# Refining a nanobody against elongation factor 1-beta

The target, elongation factor 1-beta from Euryarchaeota: MGEVVATVKLMPESPDVDLEQMKIDAQNVVSEDAELHKIDEEPIAFGLVALNVMFIIDDGEGGTEIVEEKLAKLPNVNSVEVLDVRRLM

The starting nanobody: QWQLVESGGGLVQAGGSLRLSCTASGFKYWMKHPGWYRQTAGNEREWVAFIGPKTVMHYADSVKGRFTISRDNAKNTVYLQMNSLKPEDTAVYYCAAMKNHKNQNRVYWGQGTPVTVSS

The two are predicted to dock like this:
Amino acid sequence: MGEVVATVKLMPESPDVDLEQMKIDAQNVVSEDAELHKIDEEPIAFGLVALNVMFIIDDGEGGTEIVEEKLAKLPNVNSVEVLDVRRLM
Amino acid sequence: QWQLVESGGGLVQAGGSLRLSCTASGFKYWMKHPGWYRQTAGNEREWVAFIGPKTVMHYADSVKGRFTISRDNAKNTVYLQMNSLKPEDTAVYYCAAMKNHKNQNRVYWGQGTPVTVSS
């Protein structure tokens, strides 16, 4: 039994990004390899709003890195930061 | 300690110019997304200009065409050139930035530098 819950922060490219579209894109990417739990908005500064994405994934080959890599390739995402990873028991 | 130190505020007549500077102390970290806020009495701080991802410069509508943000990486300093100043630009101006530390979003603030634009 190797499920983990991960929380990652997606930093947008600009204050002008379409946050609703960015949420949709993140949701689609996460669902390819994991179970999306929630996405929260986090205002940072200068109108930049980060998305905190929480998902559940098997701790098998690749683990959370597959999701992180795919999220980092999204066009409106400047960076991905892992905030927390916890094992479910 | 990593700090932001502002300078350049003062009293100026309408139509005049001022250049604000903000220097980050410490050689280990550069400013990430450095920029400027301002605050008038009784109001919340509002951002006016910043250098965002991929070094794209962003300006609030109220200052576009009059203010120019720039940085000098060698000096770890960001500047705000304020031209064609109006009385409504009167405020305390605050520098804000994050460190260029991987995956860190803590915002650091300067002490504030007052700008008064008289008619």

Residues are numbered sequentially along each chain, not by an antibody scheme. All structures and outcomes here are computed predictions, untested by experiment.

The target site includes a hydrophobic stretch from Ile44 to Leu48, with Phe46 on a loop. It also takes in Met11 to Pro15 and polar strand residues such as Lys9, Glu42, Asn78 and Glu81. The starting binder surrounds target Phe46 with framework residues Tyr37 and Trp47, Phe50 of CDR2 and Ala96 of CDR3. Each round edits the running best.

## Round 1

G52Y in CDR2 and N100I in CDR3 replace residues with no steady target contact. The predicted interface is far better than the starting one, and both edits are kept.

Tyr52 lies against target Met11, Glu13 and Leu48 and hydrogen-bonds to Asn78 and the Pro12 backbone. Ile100 also meets target Met11. Covering this hydrophobic surface while satisfying polar groups probably outweighs a lost salt bridge between binder Lys54 and target Glu13.

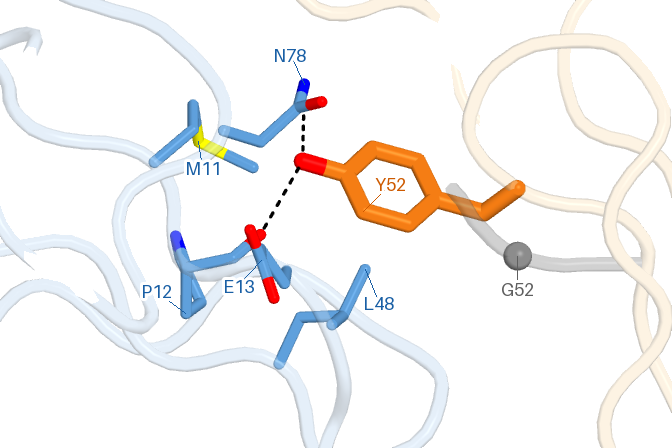
G52Y, with the old residue gray, the new orange, and target Met11, Pro12, Glu13, Leu48 and Asn78 blue. Only one of the repeated predictions is pictured each time, with dashes for its possible hydrogen bonds; some don't hold up in repeat predictions, and the text doesn't count them.

## Round 2

Y52L, P53S, M98I and K102W alter the new tyrosine, a proline touching target Asn78, a methionine touching target Ala45, Phe46 and Leu48, and a peripheral lysine. The predicted effect on binding is unfavorable, and the edits are dropped.

Leu52 loses both hydrogen bonds and the contact with target Met11, a plausible cause among four changes.

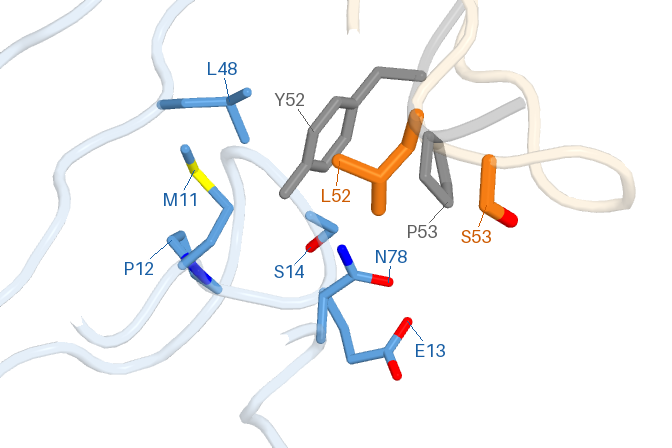
Y52L and P53S near target Met11, Glu13 and Asn78.

## Round 3

H58K, M98L and K102G come next. His58 rests on target Ser14 and Pro15, Met98 lies on the hydrophobic stretch, and Lys102 grazes target Lys9 and Glu81 to Leu83. The edits sharply lower predicted affinity and are discarded.

No reliable binding arrangement emerges, so contacts cannot identify the cause.

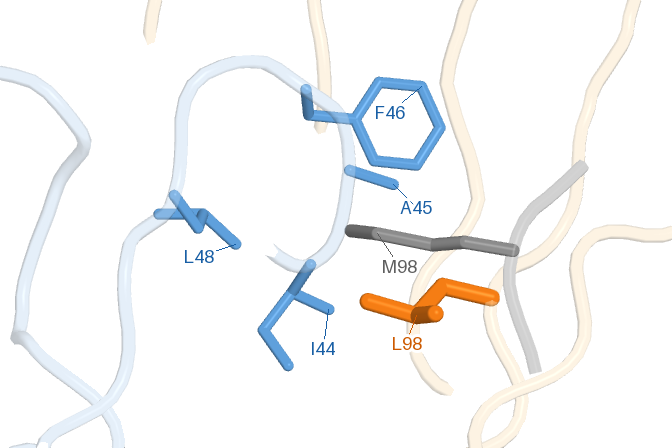
M98L beside target Ile44, Ala45, Phe46 and Leu48.

## Round 4

F50L, Y52N and P53H change the CDR2 surface, where Phe50 meets target Pro15, Phe46 and Leu48, and the other two reach target Asn78. With these edits, the binder is expected to fall far short of the running best, which stands.

The variant cannot be placed reliably. Removing two aromatic rings may leave too little surface to pack with.

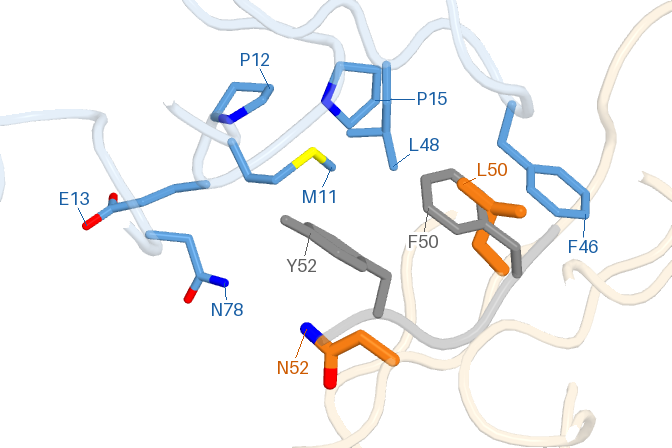
Y52N and F50L, overlaid on the earlier pose, near target Met11, Pro15 and Phe46.

## Round 5

M98L, I100V and H101Y alter CDR3 residues that respectively touch the hydrophobic stretch, cover target Met11 and make a backbone hydrogen bond to target Lys9. This binder is predicted to stick far worse than the running best and is set aside.

Its position is uncertain, and no single edit can be blamed.

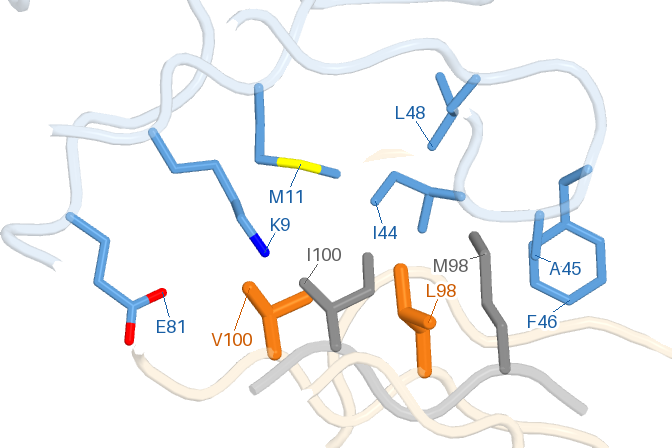
M98L and I100V near target Lys9, Met11 and Phe46.

## Round 6

Y52I, H58Y and K102Y replace two residues lying along target Met11 to Pro15, plus the peripheral lysine. The predicted interface is far worse, so the running best stays.

There is no dependable structure to inspect, but isoleucine cannot supply the side-chain hydrogen bonding of Tyr52, which may contribute.

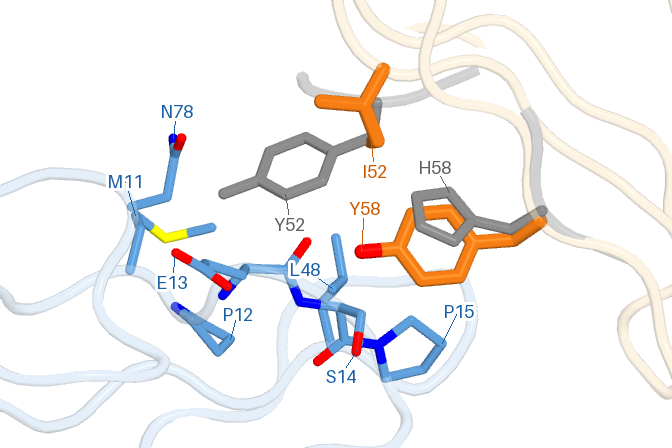
Y52I and H58Y, overlaid on the earlier pose, along target Met11 to Pro15.

## Round 7

K102G and N103P replace two CDR3 residues that only brush the target around Leu83. The computed effect is favorable for binding, and both are carried forward.

The Gly102 backbone now hydrogen-bonds to target Lys9 and Glu81, and the Ile100 backbone to target Lys9. Glycine permits unusual backbone angles and proline restricts them, so together they may shape a turn that presents the main chain to the target.

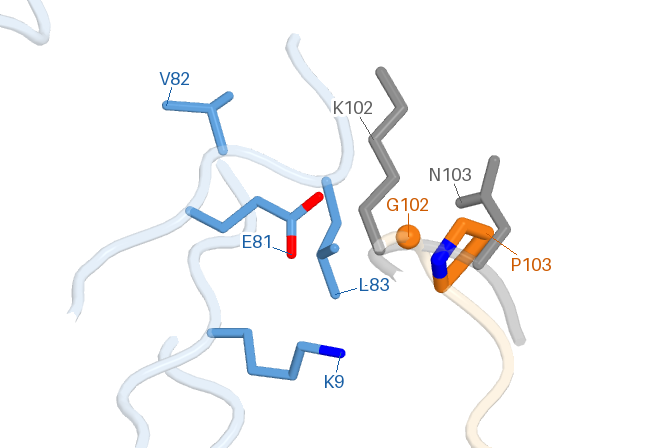
K102G and N103P beside target Lys9, Glu81, Val82 and Leu83.

## Round 8

M98F and G102N change the methionine on the hydrophobic stretch and the newly bonded glycine. Together they lower predicted affinity, and neither is kept.

Phe98 touches the same residues as methionine did, whereas Asn102 has no steady contact. The lost backbone bonds are the likelier explanation, although the bulkier ring could also matter.

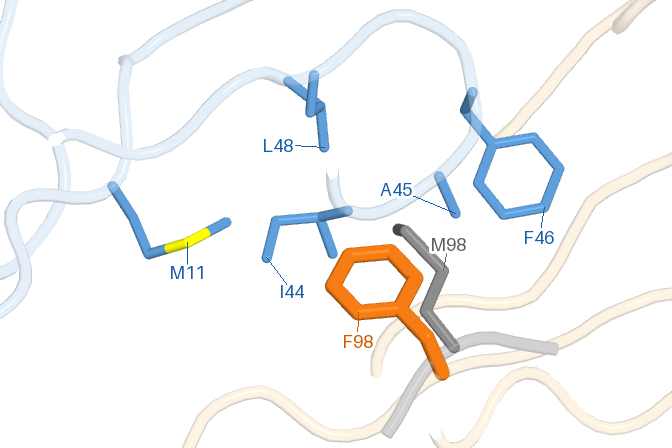
M98F among target Met11, Ile44, Ala45, Phe46 and Leu48.

## Round 9

K32A changes a CDR1 residue without steady contact, while H58N and M98L change residues on target Pro15 and Phe46, respectively. With this set, the binder is expected to underperform the running best, which remains.

Asn58 only skims target Ser14 and Pro15, Leu98 misses target Leu48, and Ile100 loses its bond to target Lys9. These small losses may add up.

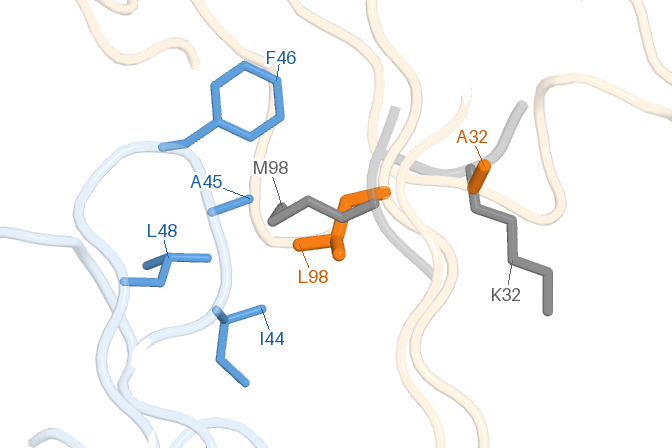
M98L and K32A, with target Ile44, Ala45, Phe46 and Leu48.

## Round 10

F50Y, Y52K and P53R revisit the CDR2 contacts with target Leu48 and Asn78, and V107T replaces a valine on target Ile44 and Ala45. The variant is predicted to hold far less well than the running best and is dropped.

It finds no convincing placement. Putting two positive charges where uncharged rings had packed is one possible reason.

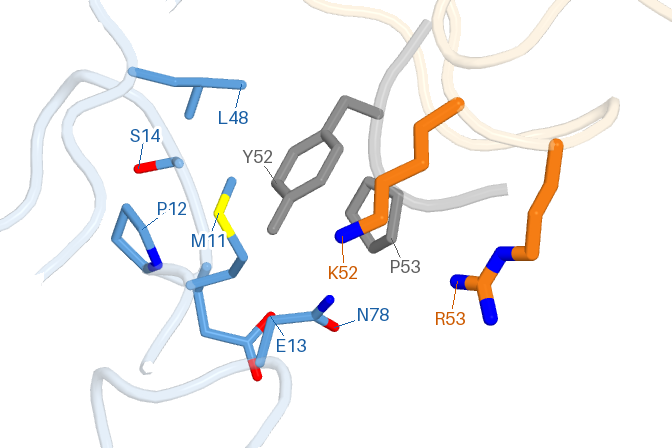
Y52K and P53R, overlaid on the earlier pose, near target Met11, Glu13 and Asn78.

## Round 11

H58N, at the contact with target Ser14 and Pro15, is paired with N105G. Asn105 hydrogen-bonds to target Lys9 and Glu42 and leans on Ile44. The modelled interface is far worse, and the pair is rejected.

The bound geometry is unresolved, but glycine has no amide side chain to bridge those charged residues, a likely cost.

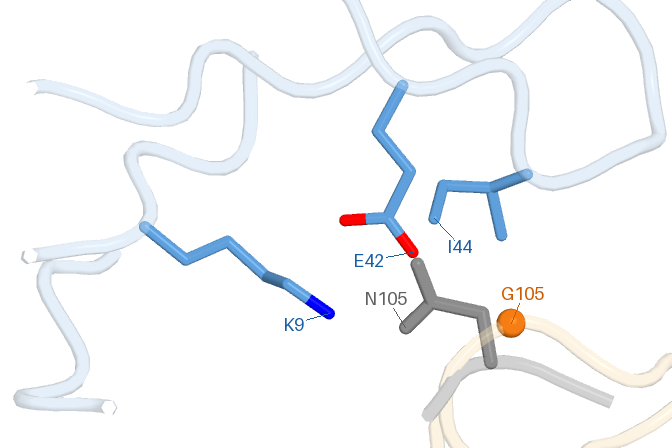
N105G beside target Lys9, Glu42 and Ile44.

## Round 12

H33V and K54N accompany H58N and M98L. His33 grazes target Phe46, Lys54 has no steady contact, and the other two still rest on target Pro15 and Phe46. The predicted effect is favorable, and all four are kept.

Val33 packs against target Phe46, Asn54 hydrogen-bonds to target Asn78, and Asn58 bonds to the target Glu13 backbone. H58N and M98L also appear in the losing set of round 9, so their effect may depend on, or be outweighed by, their companions.

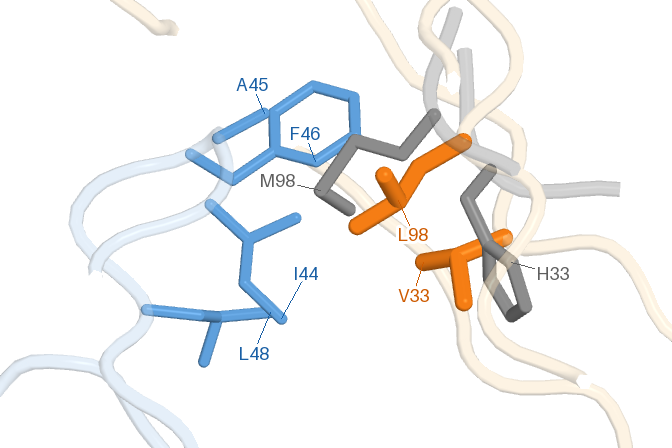
M98L and H33V around target Ile44, Ala45, Phe46 and Leu48.

## Round 13

V33M and F50T both replace side chains lying against target Phe46. They greatly reduce predicted affinity and are not retained.

No trustworthy pose results. Small, polar threonine probably cannot fill the space Phe50 leaves, though the longer Met33 may also fit poorly.

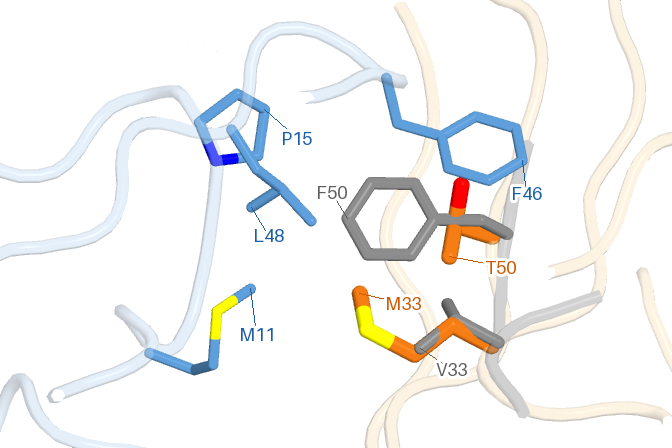
F50T and V33M, overlaid on the earlier pose, near target Pro15, Phe46 and Leu48.

## Round 14

P34M, V56N and K99D replace a proline grazing target Phe46, a valine against target Glu13 and a lysine without steady contact. With them, the binder is expected to outbind the running best, and it takes over.

Asn56 hydrogen-bonds to target Asn78 and the Glu13 backbone, while the other two gain no contacts. An amide plausibly suits this polar edge better than valine, though the edit is not tested alone.

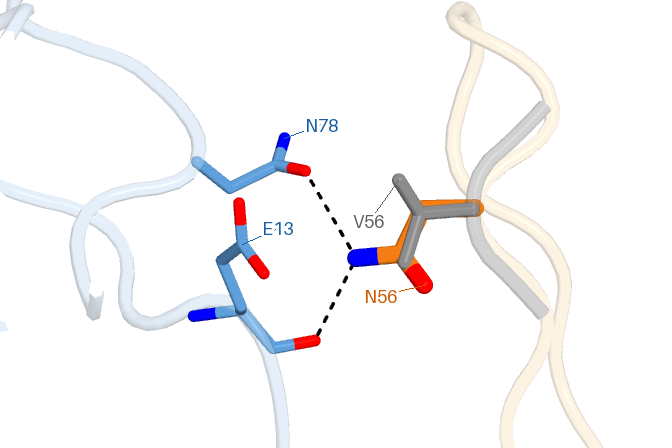
V56N beside target Glu13 and Asn78.

## Round 15

Y52V and N54T replace the tyrosine spanning target Met11 to Glu13 and an asparagine bonded to target Asn78. This binder is predicted to stick far worse, and the running best stands.

Val52 reaches only target Asn78, which Thr54 merely brushes, and binder Asn56 and Asn58 each lose a hydrogen bond. The tyrosine may therefore also help seat its neighbors.

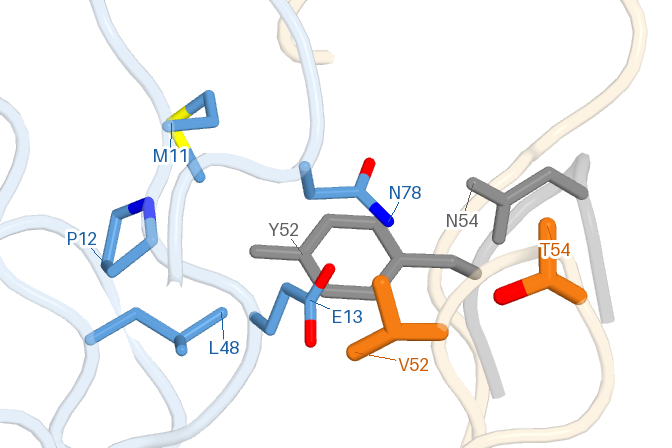
Y52V and N54T near target Met11, Pro12, Glu13 and Asn78.

## Round 16

N54G and N58K remove amides bonded to target Asn78 and the Glu13 backbone, respectively. The predicted interface is far poorer, and both are dropped.

Gly54 loses contact, Lys58 touches only target Ser14, and binder Asn56 loses its hydrogen bonds. A long, charged side chain may disrupt this close polar network.

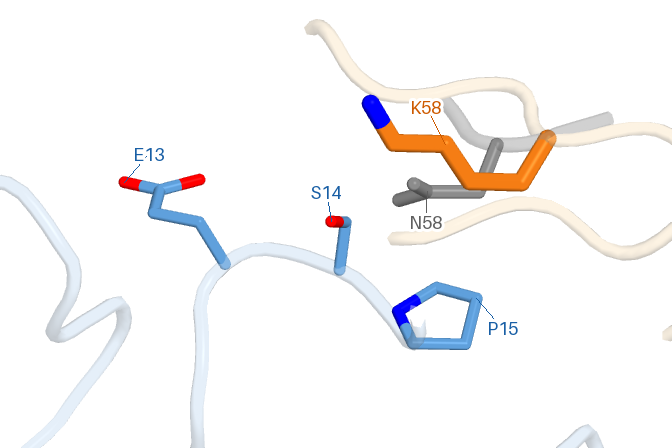
N58K beside target Glu13, Ser14 and Pro15.

## Round 17

N54G again removes the amide facing target Asn78, now with T55G at a position lacking steady contact. The predicted effect is about neutral, and the running best is unchanged.

Positions 54 and 56 both lose their bonds to target Asn78, which thus appear dispensable. By comparison, N58K is the likely source of harm in round 16.

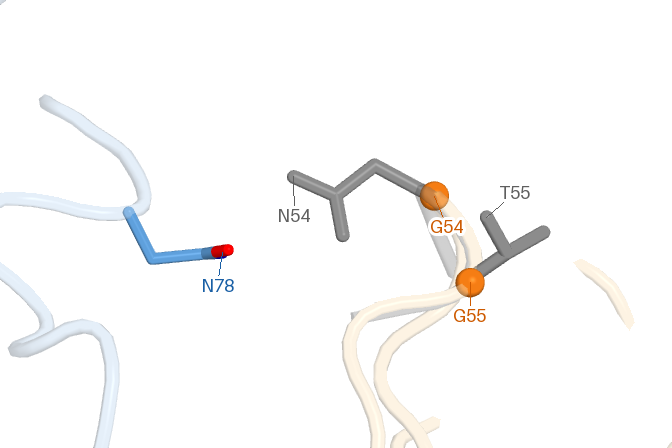
N54G and T55G near target Asn78.

## Round 18

F50W and A96G alter two residues against target Phe46, and I100V shortens the one on target Met11. They lower predicted affinity steeply and are discarded.

Trp50 touches target Ser14, Pro15 and Leu48 but no longer Phe46, which Gly96 scarcely reaches. Val100 still meets target Met11, so a loosened pocket around target Phe46 seems the likeliest cause.

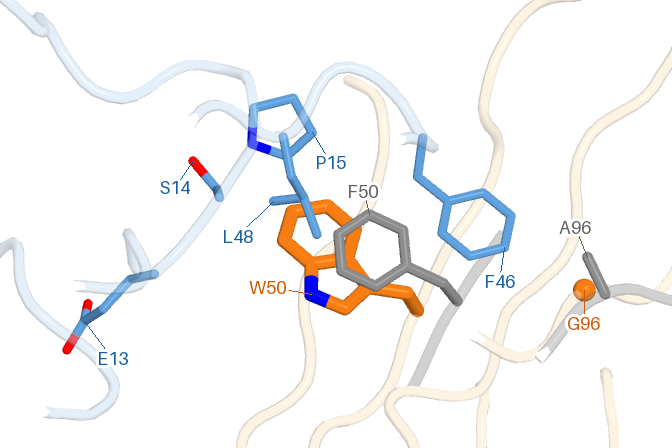
F50W and A96G near target Ser14, Pro15, Phe46 and Leu48.

## Round 19

Y29V and K32A change CDR1 residues without steady contact, and H101R changes one that skims target Lys9 and Glu81. With these edits, the binder is expected to outbind the running best, and all are kept.

None of the new residues gains a contact, so the contacts do not explain the improvement.

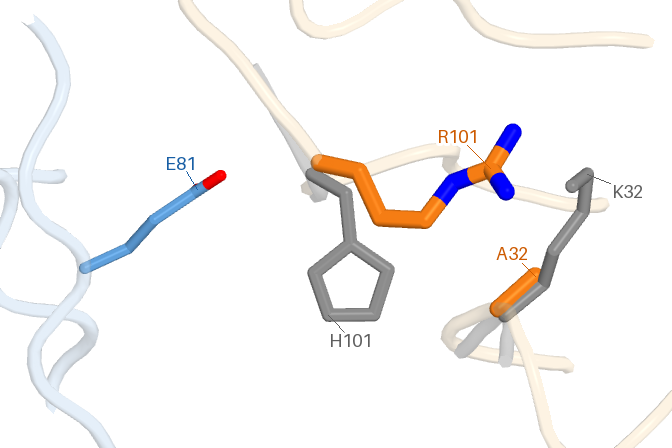
H101R and K32A, with target Glu81.

## What the target wants

The overall best is the round 19 design, predicted to bind far better than the start through a confidently modelled interface: QWQLVESGGGLVQAGGSLRLSCTASGFKVWMAVMGWYRQTAGNEREWVAFIYPNTNMNYADSVKGRFTISRDNAKNTVYLQMNSLKPEDTAVYYCAALDIRGPQNRVYWGQGTPVTVSS

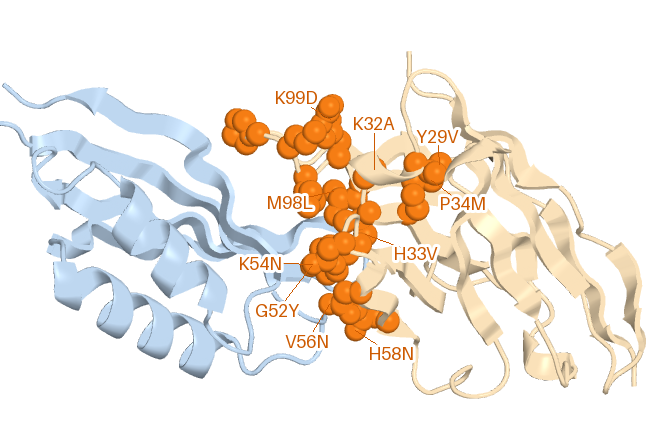
The final complex, with the target pale blue, the binder pale orange, and side chains that differ from the start as orange spheres.

The predictions favor a snug hydrophobic pocket for target Phe46, built from binder Val33, Tyr37, Trp47, Phe50, Ala96 and Leu98. Beside it they favor Tyr52 and Ile100 over target Met11, with the tyrosine also bonding to the target Pro12 backbone.

At the edges, they favor short polar side chains and an accessible main chain. Binder Asn56 and Asn58 engage the target Glu13 backbone, Gly102, next to Pro103, bonds to target Lys9 and Glu81, and Asn105 bridges target Lys9 and Glu42.

They argue against replacing binder Phe50 or Tyr52, placing lysine at 58, or giving up Gly102 or Asn105. Every variant that does so fares worse, although each carries other edits too, so the warning is firmest where it recurs most, at positions 50 and 52.